# Editing a minibinder against a Caldilineae histidine phosphatase family protein

An arginine at the end of a target strand was the most distinctive residue of this site, meeting the starting binder through charge, side-chain packing and backbone hydrogen bonds alike. The target was a histidine phosphatase family protein from Caldilineae, possibly a single domain of it, and the binder was a 63-residue minibinder. All complexes described here were computed models, and the binding outcomes drawn from them are predictions, not measurements.

Target sequence: MDTRYLTVLRHAKAKQTSVSGGDIDRPLAKSGFKQLQRVCRILKTVKEKPDWIVSSPALRTRQTAEKVAELIGYTRNFGWNDRIYAAAPYTLLNILQETHDSAYHILLIGHNPGVAHLVSGLCAGTDGRMNLRFPTAGLAHFEVDIARWRQLHWGSCELRFLVAPRFLRGLKKG

Starting binder sequence: SDIEIYNLRFSSEDGTTDFSPILVLDDDPDGDPDNDLELSWKDVSGNKHTFKATADGTTYTVQ

Modelled complex:
């Protein structure tokens, strides 16, 4: 069995609207870029860096992917995949299963609720044992012992860590 | 101000679980529930574990 890595990232905080009015064109908010700076400090600590980034082409996920690539020094091509936009968790699993086997660490960037269900499903299966509300720029890092990506299945991943950007509240001093 | 680290254990088949750090990062002002993390799971005994990192702070409970 080979050890492979999977990181699932929800796009960072986006603006409520777009210039075009279309949801797919909503860009990241300024706070979204700050979230990515913080989260990427954690992502940079992993022993095996992402070597394949796959993302929805929606503006908010594209901007997330491009900013993450800049922050972690990723210089390879992106896997833009329309099927990720508003995808069901099973569709996300299939996309991961279709990944070329030369990739040893996939970074998948997508949307809720699909990515939240993907994370909980990879960790604990799909029978309701685990439920996750996953924040913008939330990141889950998995280790998985598979020789090929098509062997990826529900409940097969070891969750190594989960990152949640959180806004501190002004009751102060927490 | 900085990173808060919460080390949670998930139940396994024999009642123990993997160690899964949850890192909660300080960031911009609160109030947006879309920035909340909520995670719940059932252990092998049927007890429900709930971890929340929300604008109100972080909590961990078992029921």

That arginine, target Arg166, formed a salt bridge with binder Glu4. The binder's second strand paired with the target strand carrying Leu162, Ala164 and Arg166, while its third strand paired with target Arg129, Asn131 and Arg133. The acidic binder loop between them reached target Arg10, Lys13 and Lys34. Each step edited the best design so far and was compared with it.

## Step 1: glutamate 38 to aspartate

Changing binder glutamate 38 to aspartate was predicted to be deleterious. This third-strand glutamate had met target Arg133 through backbone pairing, packing and a salt bridge. The shorter acid may have reached the arginine less well, but the variant could not be placed reliably and was dropped.

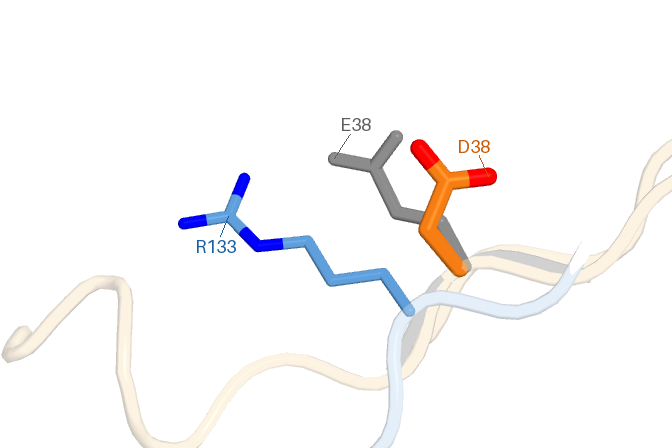
Glutamate 38 to aspartate beside target Arg133, with the old side chain in gray, the new one in orange and the target in blue. Dashes in these pictures mark polar contacts in a single prediction; the text goes by what most predictions agree on, which may be fewer bonds.

## Step 2: isoleucine 22 to phenylalanine

Predicted binding was much weaker after the edit of isoleucine 22 to phenylalanine, in the binder's second strand. Isoleucine had rested against target Leu162, and the variant yielded no dependable binding arrangement. The larger, rigid ring may have fitted poorly beside the paired strands, and isoleucine stayed.

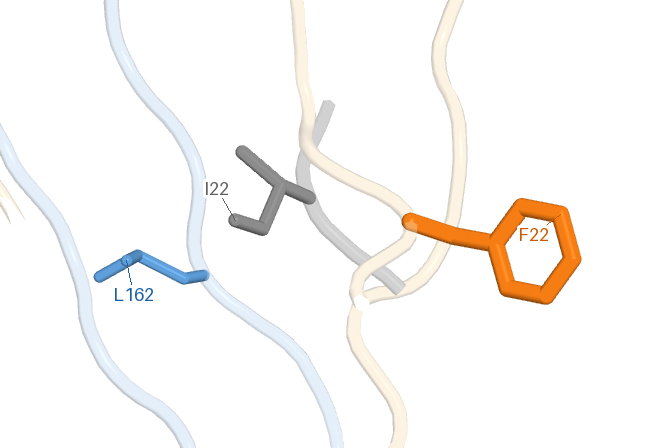
Isoleucine 22 to phenylalanine near target Leu162, with the variant laid onto the earlier design's pose.

## Step 3: leucine 37 to lysine

The edit of leucine 37 to lysine was expected to hurt greatly and was discarded. From the binder's third strand, leucine had covered a nonpolar patch formed by target Pro135, Leu162 and Ala164. The variant's position was uncertain, but burying a charge there would plausibly be costly.

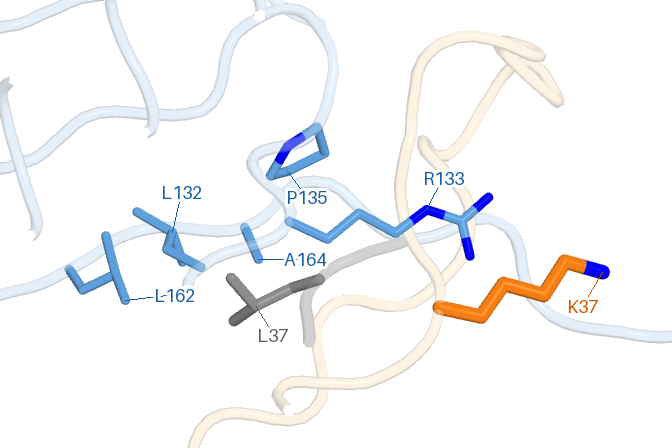
Leucine 37 to lysine near target Pro135, Leu162 and Ala164, with the variant superimposed on the earlier pose.

## Step 4: threonine 58 to valine

Changing threonine 58 to valine, in the binder's fifth strand, was predicted to be neutral. With a methyl in place of the hydroxyl, a glancing contact with target Arg166 became fuller packing. Binder Ala55 gained contact with target Phe167, but other contacts were lost, including that of binder Phe10 with target Leu159. These changes may have offset one another, and threonine was retained.

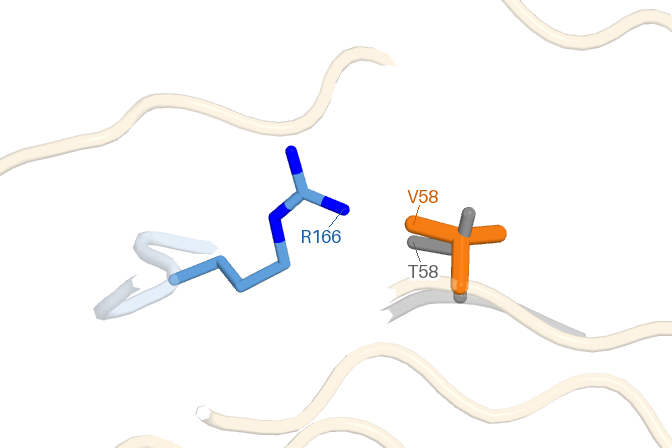
Threonine 58 to valine beside target Arg166.

## Step 5: leucine 37 to phenylalanine

Editing binder leucine 37 to phenylalanine gave a poorer predicted binder, which was set aside. No trustworthy model showed whether the ring could take over leucine's contacts with target Pro135, Leu162 and Ala164. Since both side chains are nonpolar, the result suggested that size or shape also mattered.

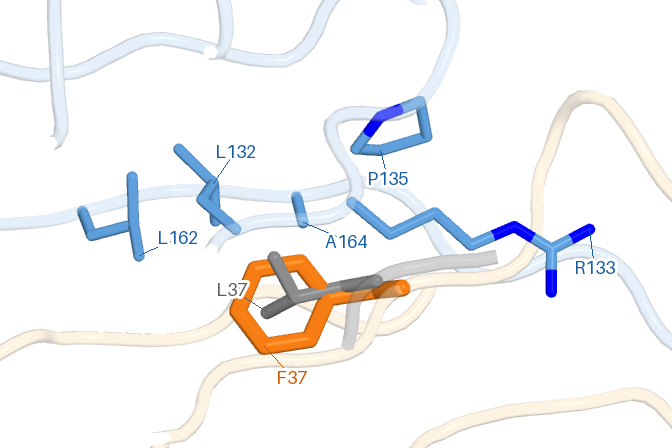
Leucine 37 to phenylalanine among target Leu132, Arg133, Pro135, Leu162 and Ala164.

## Step 6: proline 21 to valine

Predicted binding was much stronger after the edit of proline 21 to valine, which was carried forward. In the binder's second strand, proline had touched target Phe161 and made a backbone hydrogen bond with target Leu162, whereas valine simply lay against Leu162. Binder Leu23 and Leu25 lost their backbone bonds to target Leu162 and Ala164, respectively, and binder Ala55 gained one to target Arg169.

Proline lacks an amide hydrogen and often distorts strands, while valine favors them. The edit may therefore have let the strand settle into a different, more favorable pairing.

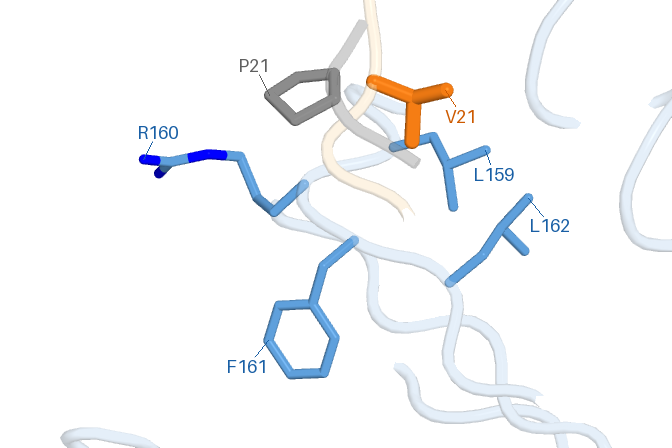
Proline 21 to valine along target Leu159 to Leu162, with the old binder laid onto the new pose.

## Step 7: serine 1 to threonine

Changing serine 1 to threonine was expected to reduce affinity, so serine remained. Neither residue, at the binder's amino terminus, touched the target consistently, and the contacts did not explain the result.

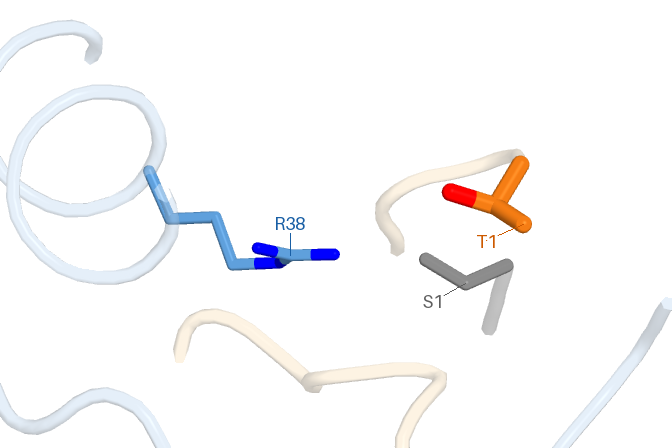
Serine 1 to threonine with target Arg38, the old binder overlaid on the new pose.

## Step 8: serine 40 to glutamate

The edit of binder serine 40 to glutamate left predicted binding about the same and was not adopted. Both residues made the same backbone hydrogen bond with target Asn131, which probably explains the tolerance of this third-strand position. Elsewhere, binder Trp41 gained contacts with target Ala124 and Arg129, while binder Val21 lost its contact with target Leu162.

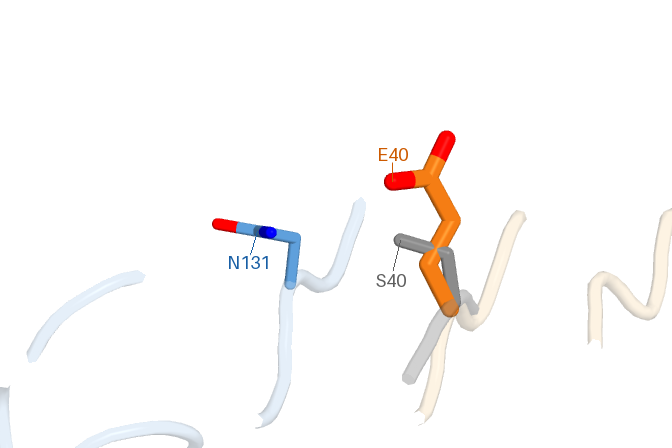
Serine 40 to glutamate beside target Asn131.

## Step 9: glutamate 38 to methionine

Changing binder glutamate 38 to methionine was predicted to be strongly deleterious, and glutamate stayed. Methionine preserved both the backbone bond and the packing with target Arg133, although binder Asp56 lost its salt bridge to target Arg169. Glutamate no longer formed a salt bridge in the best design so far, so the local contacts did not explain the loss, though a looser attraction to the arginine may have mattered.

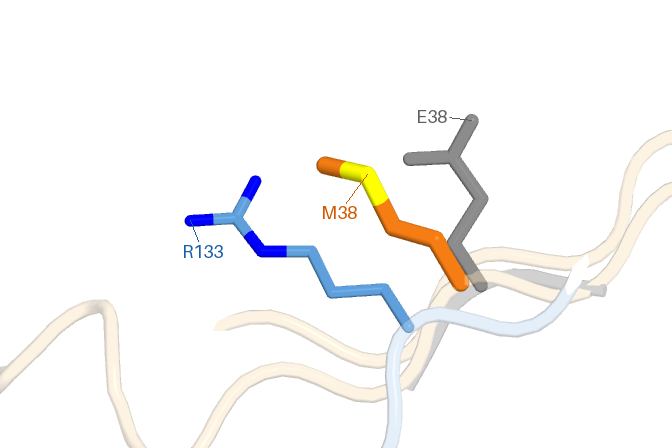
Glutamate 38 to methionine beside target Arg133.

## Step 10: leucine 25 to phenylalanine

Editing leucine 25 to phenylalanine produced a much poorer predicted binder and was not kept. Leucine, at the end of the binder's second strand, now only grazed target Arg166. Phenylalanine lay against target Arg166 and Leu168 and made a backbone hydrogen bond to target Arg38, but binder Ala55 lost its bond to target Arg169. The ring may have gained its contacts by disturbing its neighbors.

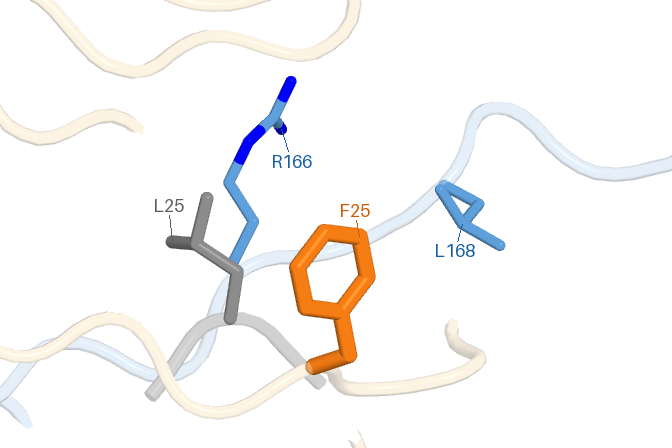
Leucine 25 to phenylalanine near target Arg166 and Leu168, with the old binder laid onto the new pose.

## Step 11: lysine 42 to threonine

The edit of binder lysine 42 to threonine was expected to help, and it joined Val21 in the best design so far. The backbone bond from this third-strand position to target Arg129 persisted, and binder Asp28 gained packing and a salt bridge with target Lys34. Threonine suits strands, and removing a positive charge near an arginine may have eased repulsion, though this edit could not separate those explanations.

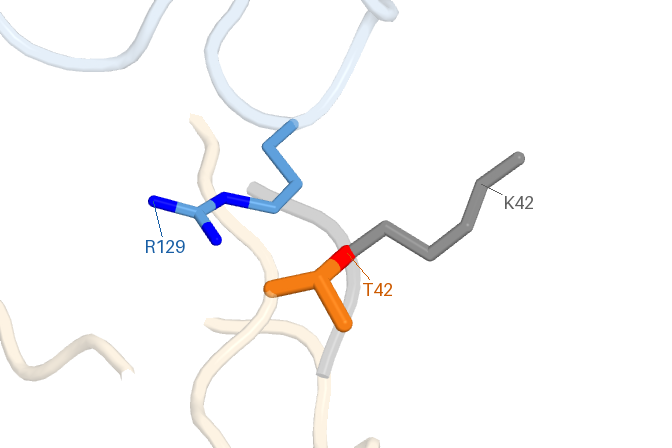
Lysine 42 to threonine beside target Arg129.

## Step 12: aspartate 28 to alanine

Changing aspartate 28 to alanine was expected to reduce affinity sharply and was rejected. In the binder's acidic loop, aspartate had touched target Ser31 and formed a salt bridge with target Lys34, whereas alanine made no lasting contact. The bridges from binder Asp2 and Glu4 to target Arg41 and Arg166 also disappeared, suggesting that this aspartate helped position the wider interface.

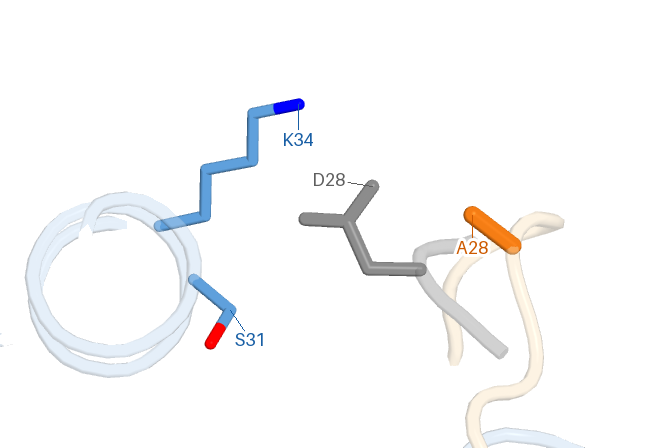
Aspartate 28 to alanine near target Ser31 and Lys34.

## Step 13: serine 20 to glutamate

Predicted binding was essentially unchanged by the edit of binder serine 20 to glutamate, and serine was kept. Either residue paired with the backbone of target Arg160 and Leu162, although binder Asp26 lost its packing and salt bridge with target Arg38. This second-strand position appeared to work mainly through its backbone.

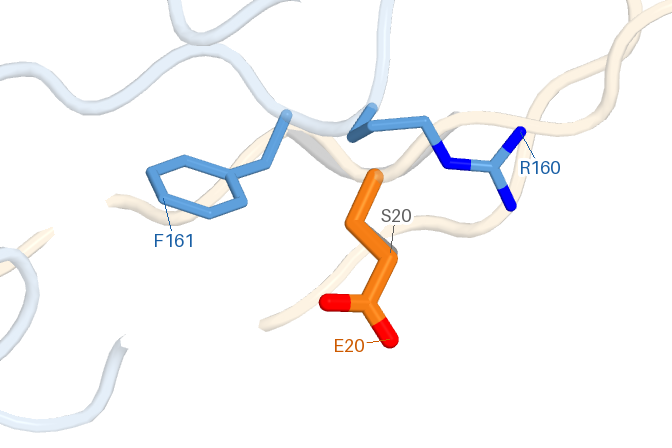
Serine 20 to glutamate beside target Arg160 and Phe161.

## Step 14: leucine 37 to tryptophan

The edit of binder leucine 37 to tryptophan was predicted to be highly deleterious and was dropped. Tryptophan retained leucine's contacts with target Pro135 and Ala164 and added Leu132 and Leu162. However, the binder shifted, and its Phe10 lost contact with target Ala124 and Met130. Together with the phenylalanine result, this suggested a patch too confined for an aromatic ring.

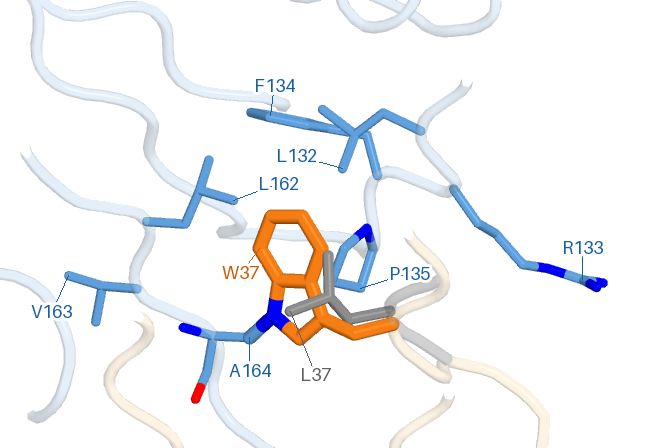
Leucine 37 to tryptophan between target Leu132 to Pro135 and Leu162 to Ala164.

## Step 15: aspartate 26 to tryptophan

Changing aspartate 26 to tryptophan, in the binder's acidic loop, weakened predicted binding. Tryptophan gave up the salt bridge with target Arg38 and spread across target Gln35, Arg38, Val39, Ala164 and Pro165. The binder again moved, losing the same Phe10 contacts and the bridge from its Asp2 to target Arg41. Broader packing apparently did not repay these losses, and aspartate remained.

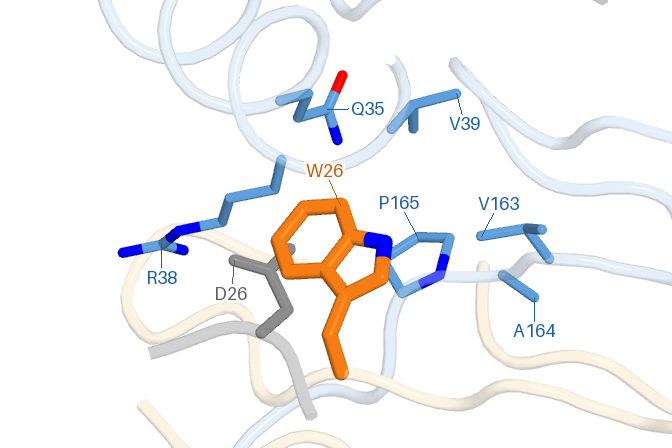
Aspartate 26 to tryptophan near target Gln35, Arg38, Val39 and Val163 to Pro165, with the old binder laid onto the new pose.

## Step 16: valine 24 to arginine

The edit of valine 24 to arginine was expected to hurt and was not retained. From the binder's second strand, valine had nestled against Arg38 and Ile42 on a target helix. Arginine kept the backbone pairing but lost the Ile42 contact and brought a positive charge close to target Arg41. Repulsion there may explain why binder Asp2 and Asp28 also lost their salt bridges.

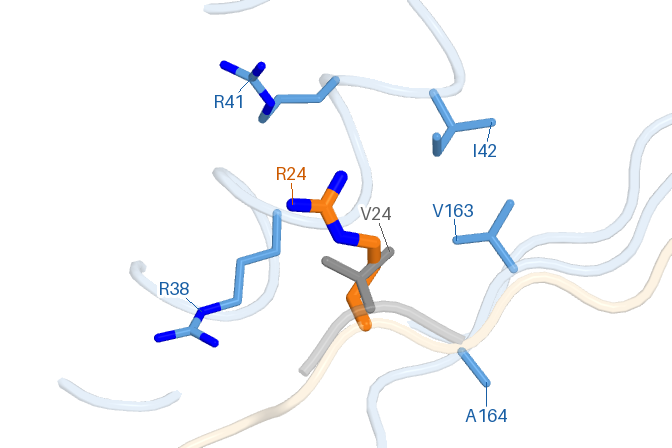
Valine 24 to arginine near target Arg38, Arg41 and Ile42.

## Step 17: leucine 25 to phenylalanine, with threonine 42 present

Repeating leucine 25 to phenylalanine in the binder carrying Thr42 gave much weaker predicted binding, and leucine stayed. The ring again met target Arg166 and Leu168, but the backbone bond that leucine now made to target Arg38 was lost, as were the salt bridges of binder Asp2 and Glu4. In both backgrounds, the added bulk seemed to cost contacts elsewhere.

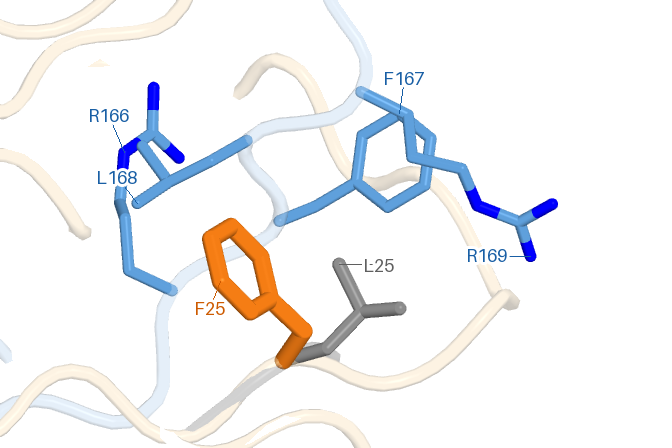
Leucine 25 to phenylalanine beside target Arg166, Phe167, Leu168 and Arg169.

## Step 18: aspartate 2 to glutamate

Changing binder aspartate 2 to glutamate was expected to reduce affinity greatly, and the edit was discarded. Aspartate had formed a salt bridge with target Arg41, but glutamate found no regular partner despite its identical charge. Binder Glu4 also lost its bridge to target Arg166, and binder Phe10 parted from target Ala124 and Met130. Side-chain length may have mattered, although the local change did not readily explain such distant effects.

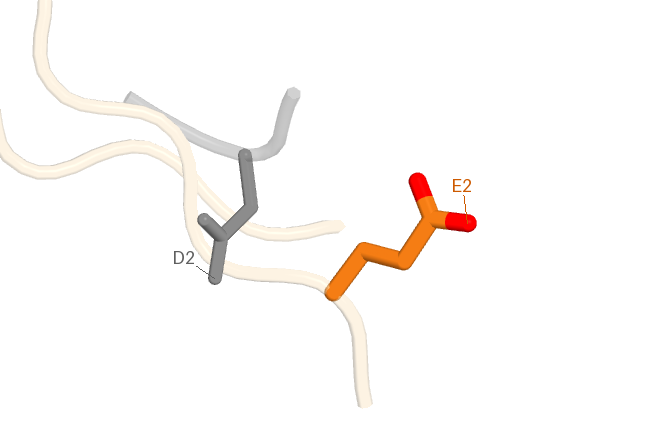
Aspartate 2 to glutamate, with the old binder laid onto the new pose and no target residue near enough to draw.

## The resulting design: proline 21 to valine and lysine 42 to threonine

The best design overall came from step 11 and combined proline 21 to valine with lysine 42 to threonine. Its predicted binding was much stronger than that of the starting design, and its interface was modeled with confidence.

Final binder sequence: SDIEIYNLRFSSEDGTTDFSVILVLDDDPDGDPDNDLELSWTDVSGNKHTFKATADGTTYTVQ

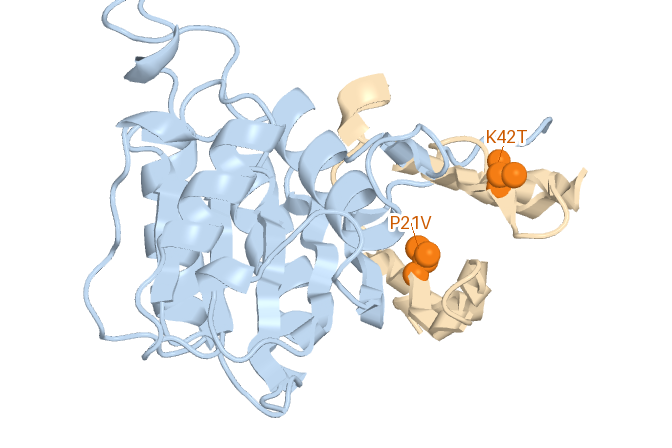
The whole final complex, with the target in pale blue, the binder in pale orange and the side chains of binder Val21 and Thr42 as orange spheres.

## What the predictions favored at this site

The predictions favored a binder that paired with two target strands. Binder positions 20, 22, 24 and 26 bonded to the target backbone between Arg160 and Arg166, and positions 38, 40 and 42 did so between Arg129 and Arg133. Strand-forming side chains were preferred at binder positions 21 and 42, valine over proline and threonine over lysine, while positions 20 and 40 accepted either serine or glutamate.

For packing, the models favored moderately sized aliphatic residues: binder Ile22 against target Ile42, Phe161 and Val163, binder Val24 against target Arg38 and Ile42, and binder Leu37 against target Pro135 and Ala164. Binder Phe10, Leu39 and Trp41 surrounded target Met130, but were never edited.

Around this core, acids were favored opposite basic residues: binder Asp2, Asp26, Asp28 and Glu38 faced target Arg41, Arg38, Lys34 and Arg133, respectively. Binder Glu4 bridged to target Arg166, though its contribution was not tested. The predictions argued against removing the tested acids, changing acid length at binder positions 2 or 38, placing positive charge at 24 or 37, and introducing aromatic rings at 22, 25, 26 or 37, even where a ring added local contacts.